# Tuning a minibinder against Cmr5

The target is the CRISPR type III-B/RAMP module-associated protein Cmr5, from an unclassified Porphyromonas.

Target sequence: MSKEKQAELISLAIEAIQAVGIAGGDGRVQKVHEGYINALGPAIIQSGLLPTLIFYNKGGDQEESNAEGDLSLWLKALLYMHQPEGRNKIRQKKGHECIAELLDRRSGTLKDLSQEGPIKRLRGEVLQYVVALKLALRTFEIDDPKKKGGKV

Starting binder sequence: SEHQKRILRLLFNFVKFTSKPIEESIARGQTEEDLEKNQKLVRLQGLVVQEYAGILEALAKDPNMDPKEYDDFLKTYKEDVAFVEEMEKILN

Structure prediction before any mutation:
């Protein structure tokens, strides 16, 4: 991947983190999100793409997700990065809708039905988004709920 | 393994959770937008069921797997396959 392509992905990831509400209105990110994004890549590798996406859907289909700390915000961030369609309404999507749209192959080049091709390609793309999101998250201030030194 | 069984239960619950809204949507008369959303969701359920089958194949080879527990998982799998197949007929 070229340096320009990587920079574009990181810039898009910064937008995604803001758009989906992982970063609050004050530009701060809850500490739990470091754990969530750091675990996402290894979980995909160890448990597979689809089980991981479904695990990250915890709480994602509730009527009113109240949580800047919700795991499912990362599903929205992945979809935001994956396609421009619906970015302006990303917060309104249910978690299962995000998964379904990530896996929607209607507009893709899936005519070559290799047994691993389409899923392996998506897995690779998602892992690239995860790396960009990890790097982008470092540009935000992390709000530590312990608050041991957070007020000073 | 206990990790694989947790994954199976997660996948089963996802299919169960997403099936009820599909059935209710059909029963109340789908709009064109509802139909498209339901078609995408059933395709996703199909992929989840394929993942489920792969894990069951691995568990079938596990010498420590309880046969009764395996049979319960297999029953759930067969029910989910039947649901996806029926929905594919109805929605297409």
């Amino acid at each position: 991947m070229s340096k320009e392509k990587q920079a574009e992905l990181i810039s898009l990831a910064i937008e995604a983190i803001q758009a989906v509400g992982i970063a609050g209105g004050d530009g701060r990110v809850q500490k739990v999100h470091e754990g969530y994004i750091n675990a996402l890549g290894p979980a995909i590798i160890q448990s597979g793409l689809l089980p991981t996406l479904i695990f990250y859907n915890k709480g994602g289909d509730q009527e009113e997700s109240n949580a800047e700390g919700d795991l499912s915000l990362w599903l929205k961030a992945l979809l935001y990065m994956h396609q421009p369609e619906g970015r302006n309404k990303i917060r309104q999507k249910k978690g299962h809708e995000c998964i379904a749209e990530l896996l929607d192959r209607r507009s893709g080049t899936l005519k070559d039905l290799s047994q691993e091709g389409p899923i392996k390609r998506l897995r690779g793309e998602v892992l690239q988004y995860v790396v960009a999101l990890k790097l982008a998250l470092r540009t935000f201030e992390i709000d530590d709920p312990k608050k041991k030194g957070g007020k000073v | 393994s206990e990790h694989q069984k947790r994954i199976l239960r997660l996948l089963f619950n996802f299919v169960k959770f997403t099936s009820k809204p599909i059935e209710e949507s059909i029963a109340r008369g789908q709009t064109e937008e509802d139909l498209e959303k339901n078609q995408k969701l059933v395709r996703l359920q199909g992929l989840v069921v394929q993942e489920y089958a792969g894990i069951l194949e691995a568990l079938a080879k596990d010498p420590n797997m309880d046969p009764k527990e395996y049979d319960d998982f297999l029953k759930t799998y067969k029910e989910d396959v039947a649901f996806v197949e029926e929905m594919e007929k109805i929605l297409n």

All structures and binding effects here are computed predictions, not measurements.

## 1. L44K

Is L44K predicted to weaken or strengthen binding? It weakens it greatly, so the starting design remains the running best. L44, on the binder's second helix, rests against the target's I99 and A100. With lysine there, no reliable bound structure emerges, probably because burying a charge against these nonpolar residues is costly.

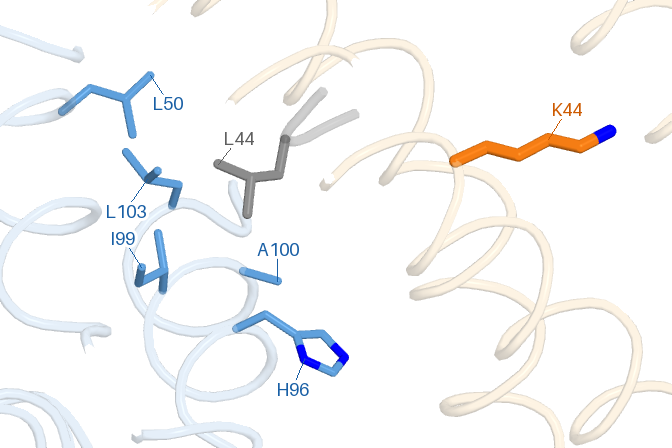
L44K laid onto the earlier pose, with the old side chain gray, the new one orange and target residues, including I99 and A100, blue. The close-ups each come from a single predicted structure, whose polar contacts are dashed; some don't hold up in repeat predictions, and the text doesn't count them.

## 2. L10W and V48I

Would L10W with V48I change predicted binding? Yes, it becomes far weaker. L10, on the binder's first helix, touches target I54 and F55, while V48, on the second, meets target L50 and I54. The mutant cannot be placed with confidence. Both replacements are hydrophobic but larger, so either might overcrowd a snug patch.

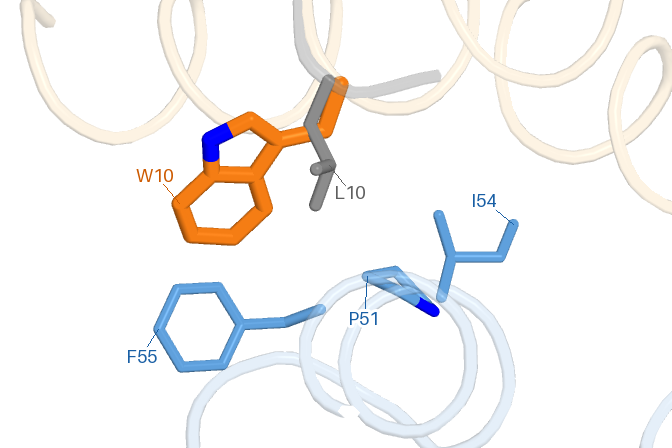
L10W beside target P51, I54 and F55.

## 3. I7V

Is I7V a predicted upgrade? No, more of a sidegrade, and it is not kept. The shorter valine still reaches target P51 from the first helix, so isoleucine's extra carbon seems dispensable. Elsewhere, binder K40 loses its salt bridge to target D104 at no apparent cost.

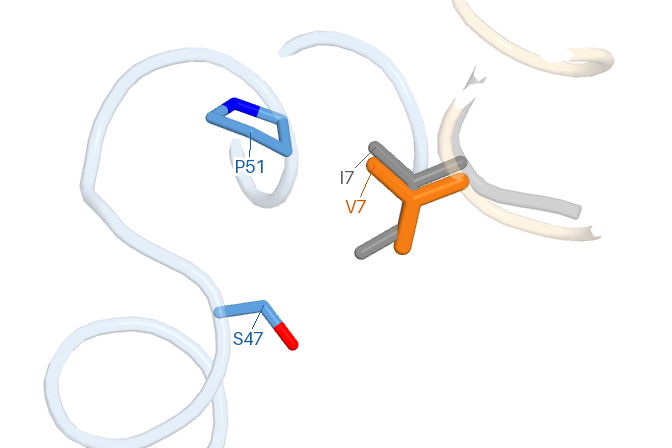
I7V near target S47 and P51.

## 4. I7T and L47Y

Does I7T with L47Y weaken or strengthen the modelled association? It strengthens it, and both mutations enter the running best. Threonine keeps the contact with target P51. On the second helix, tyrosine retains leucine's contact with target L103 and extends to I119. Binder L11 also settles against target P51. Broader nonpolar contact may explain the gain, but neither mutation can be credited alone.

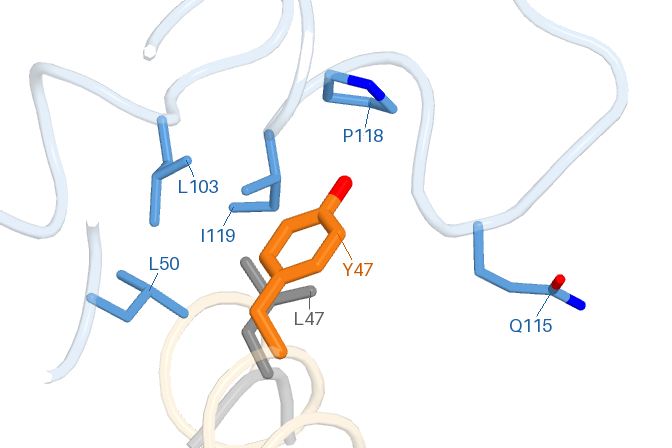
L47Y among target residues including L103, P118 and I119.

## 5. L11N and K37H

Would L11N with K37H bind any differently from the running best? Yes, far more weakly in the prediction, with no dependable placement on the target. Binder L11 had covered target P51, and K37, on the second helix, had formed a salt bridge with target E97. Asparagine is polar and histidine mostly uncharged, so either could undo the contact it inherits.

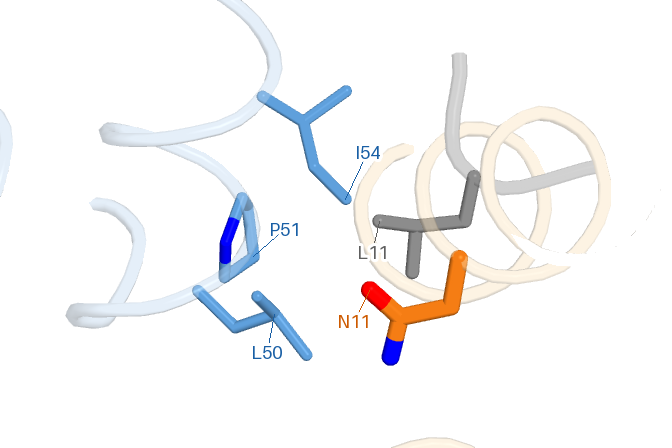
L11N near target L50, P51 and I54.

## 6. K40H

Is K40H an upgrade? No, a predicted downgrade. This second-helix lysine lies against target D104 and pairs with its negative charge, whereas histidine only grazes target A100. Binder F17 also loses target D61. The site seems to prefer a long, positive side chain.

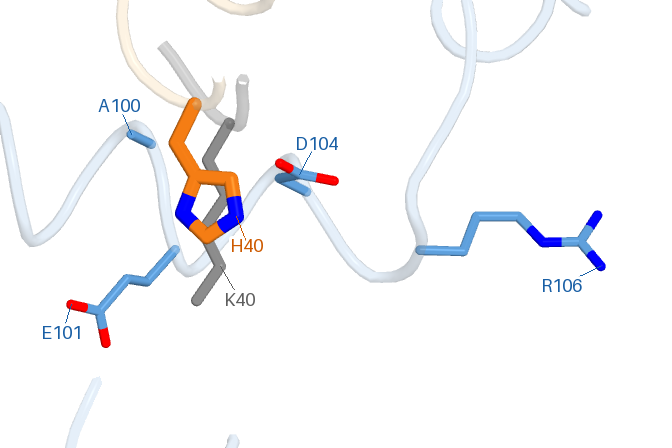
K40H with target A100, E101, D104 and R106.

## 7. L11R and K37I

Does L11R with K37I weaken or strengthen predicted binding? It weakens it sharply, leaving no trustworthy complex. Arginine brings a charge to the nonpolar contact with target P51, and isoleucine cannot form a salt bridge with target E97. These two binder positions have again changed together, so their separate importance remains unknown.

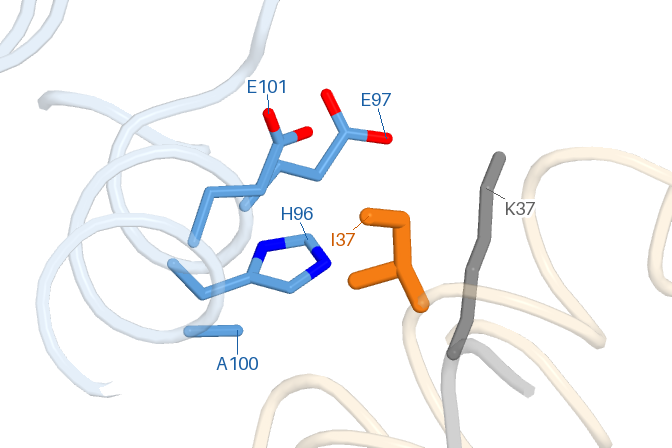
K37I near target H96, E97, A100 and E101.

## 8. L41Y

Would L41Y alter the computed binding? Yes, it becomes much weaker. Leucine on the second helix touches target H96. Tyrosine keeps that contact and adds a hydrogen bond to it, while binder Q50 picks up target S114. These apparent gains do not explain the result: an extra hydrogen bond is no guarantee of improvement.

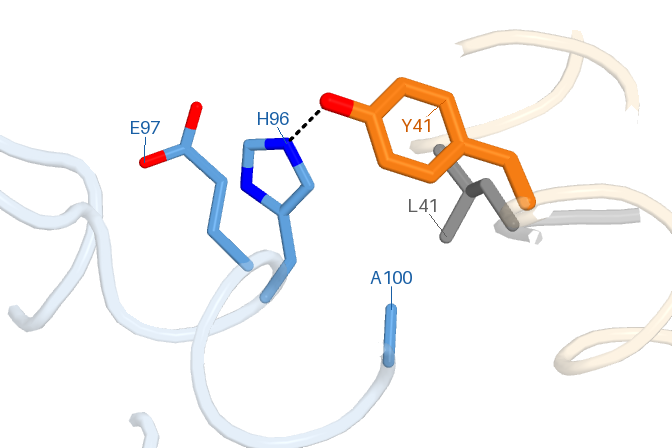
L41Y beside target H96, E97 and A100.

## 9. P21K

Is P21K an upgrade? Yes, a predicted upgrade, and it joins the running best. Neither residue makes a consistent target contact. Elsewhere, binder F14 gains target I99, binder F17 gains target H96 and binder V84 gains target L110, while binder L11 leaves target P51. Proline disrupts helical hydrogen bonding, so replacing it may let the first helix sit better.

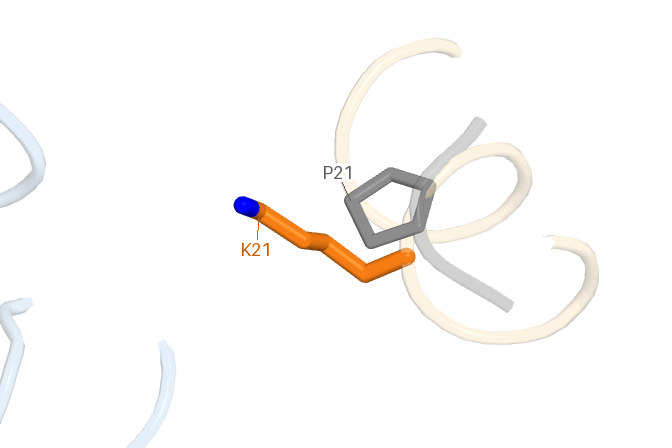
P21K, with no target residue close enough to draw.

## 10. E51I

Is E51I expected to weaken or strengthen the association? It weakens it severely. This second-helix glutamate touches target L50 and P51, but isoleucine keeps only L50. Binder V48 loses target I54, although binder L44 gains target L50. A side chain that branches near the backbone may fit poorly here, even with nonpolar neighbors.

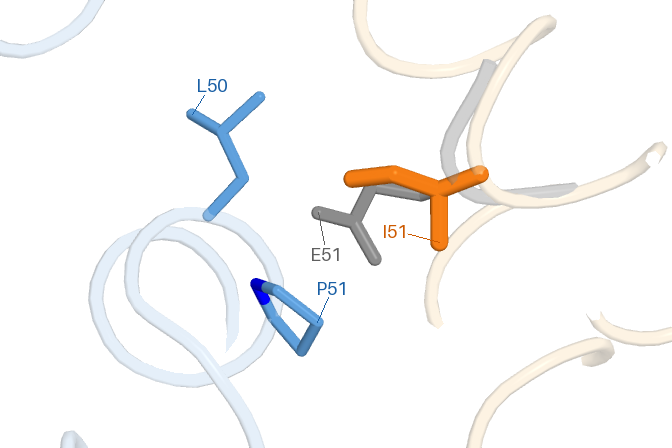
E51I next to target L50 and P51.

## 11. K40E

Would K40E make a difference to predicted binding? Yes, it is weaker. The contact and salt bridge with target D104 disappear, and glutamate merely brushes target A100 and E101. Like histidine, it lacks lysine's dependable positive charge, and this acidic stretch of the target may also repel it.

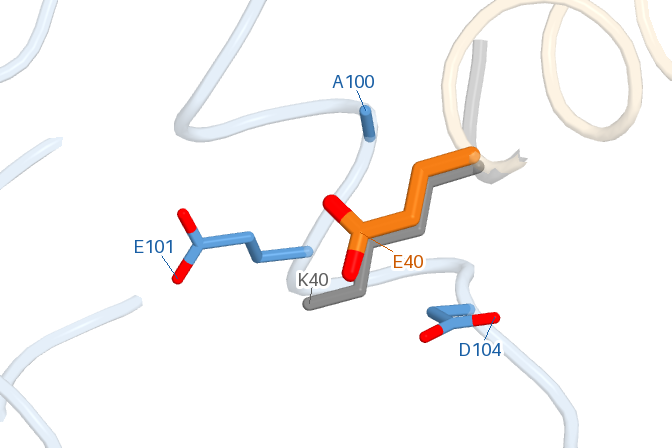
K40E near target A100, E101 and D104.

## 12. L10I and V81F

Is L10I with V81F an upgrade? No, it is modelled as a downgrade. Isoleucine at position 10 holds target I54 but loses F55. On the binder's third helix, V81 had skimmed target L110, and phenylalanine finds no lasting partner. Binder V84 also loses target L110, while binder L11 regains target P51. Leucine's reach to F55 may matter, though V81F could equally be responsible.

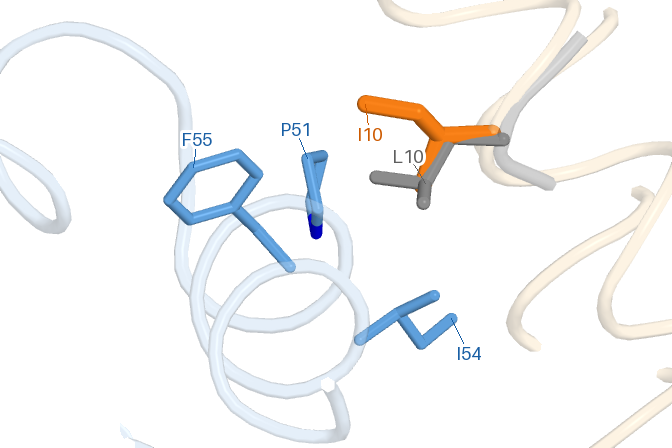
L10I beside target P51, I54 and F55.

## 13. F12M

Does F12M weaken or strengthen the computed association? It strengthens it, giving a new running best. Neither side chain at this first-helix position consistently touches the target. Binder L11 returns to target P51 and binder V84 leaves target L110, but the previous mutant made the same exchange and fared worse. The contacts leave this gain unexplained.

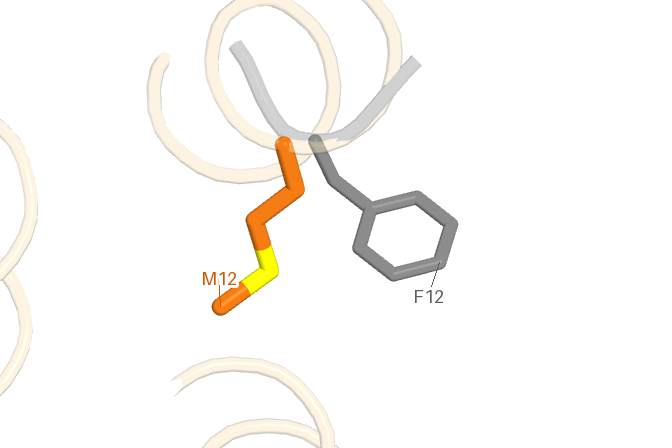
F12M, with no target residue near enough to show.

## 14. E88R

Would E88R bind any differently from the running best? No, the prediction is essentially unchanged, and glutamate stays. It only grazes target L113 from the third helix, and arginine makes no stable contact. The charge reversal is probably tolerated because the position is peripheral.

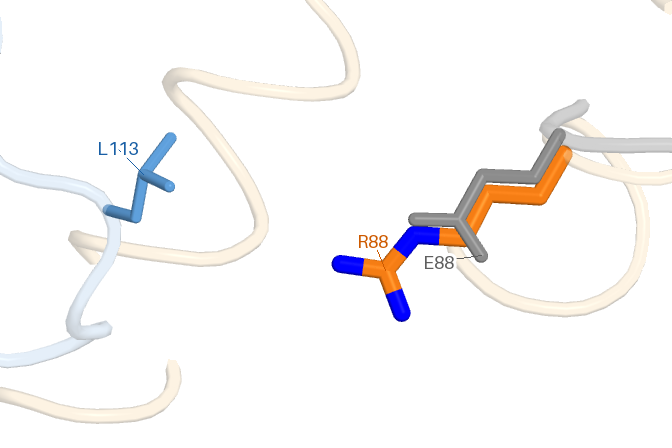
E88R near target L113.

## 15. F14Y and E51Q

Is F14Y with E51Q an upgrade? No, a large predicted downgrade. F14, on the binder's first helix, nestles among target I54, H96 and I99, and tyrosine loses I99. Glutamine at position 51 touches target L50 instead of P51, and binder L11 loses target I54. The added hydroxyl may suit this largely nonpolar site poorly. However, both replacements of binder E51 lose target P51 in mutants that fare badly, so either mutation could be to blame.

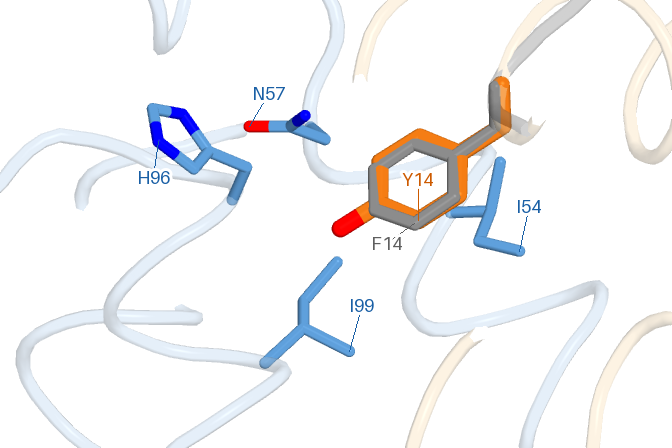
F14Y among target I54, N57, H96 and I99.

## 16. K21W and G46I

Does K21W with G46I weaken or strengthen modelled binding? It weakens it. Binder K21 just brushes target H96, whereas tryptophan lies against both D61 and H96. Binder F17 loses those same partners, and binder F14 loses target I99, suggesting that tryptophan displaces useful contacts. G46I, on the second helix, gives up a faint touch on target L113 and may also contribute.

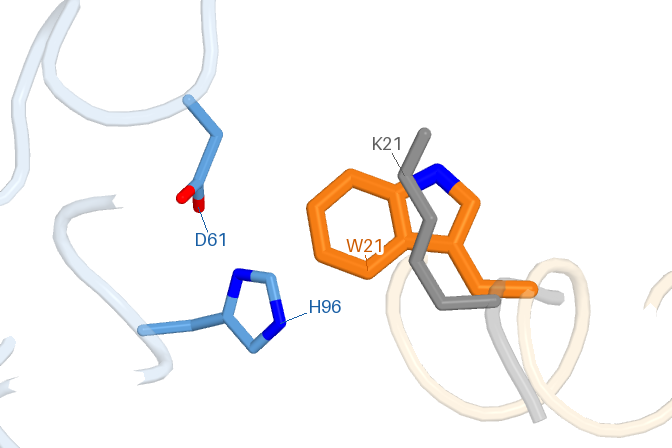
K21W beside target D61 and H96.

## 17. Y47L and N64D

Would Y47L with N64D shift predicted binding? No, it stays about the same, and the running best stands. Leucine keeps tyrosine's contacts with target L103 and I119 and adds L113. Binder position 64, in a loop, has no regular target contact either way. Tyrosine thus seems unnecessary at position 47 in this background, unless N64D masks a loss.

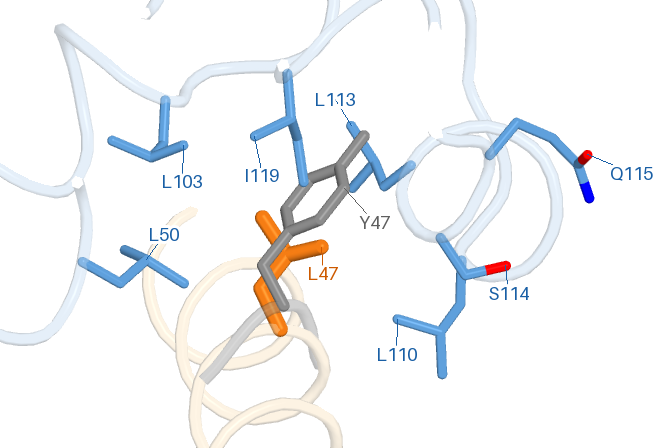
Y47L among target residues including L103, L113 and I119.

## What Cmr5 wants from a binder

The best design overall is mutant 13, which carries I7T, F12M, P21K and L47Y. It is predicted to bind far better than the start, with a confidently modelled interface.

Final binder sequence: SEHQKRTLRLLMNFVKFTSKKIEESIARGQTEEDLEKNQKLVRLQGYVVQEYAGILEALAKDPNMDPKEYDDFLKTYKEDVAFVEEMEKILN

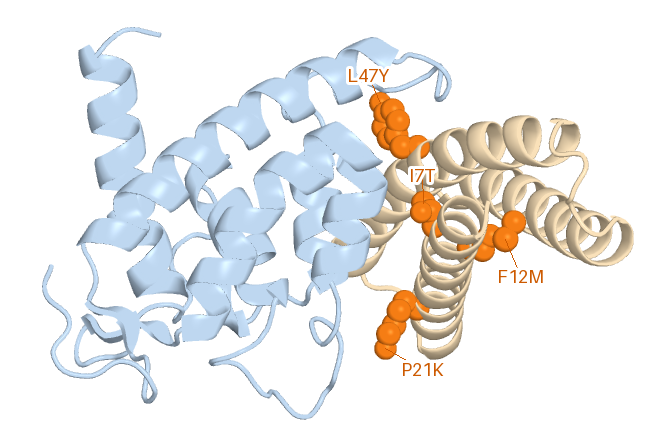
The final complex, with the target pale blue, the binder pale orange and side chains that differ from the start as orange spheres.

The predictions favor a mostly hydrophobic face built from two binder helices. On the first, L10, L11 and F14 cover the target patch of P51, I54, F55, H96 and I99, while the binder's F17 reaches target D61 and H96. On the second, leucines at 41 and 44 and valine at 48 meet target H96, I99, A100, L103 and I54. There is some freedom at binder position 47, where leucine or tyrosine serves, and at position 7, where isoleucine, valine and threonine all reach target P51.

Beside this core, the predictions favor positive side chains: binder K37 facing target E97, and binder K40 and R43 facing target D104. Of these, only K40 is tested alone. They also favor keeping the binder's E51 against target P51, and choosing methionine at 12 and lysine over proline at 21, although neither makes firm target contact.

The changes to avoid, by these predictions, are a charge at binder position 44, loss of the positive charge at 40, tyrosine at 41 and isoleucine at 51. The double mutants add more tentative warnings against polar residues at 11 and against enlarging or reshaping core side chains that already fit.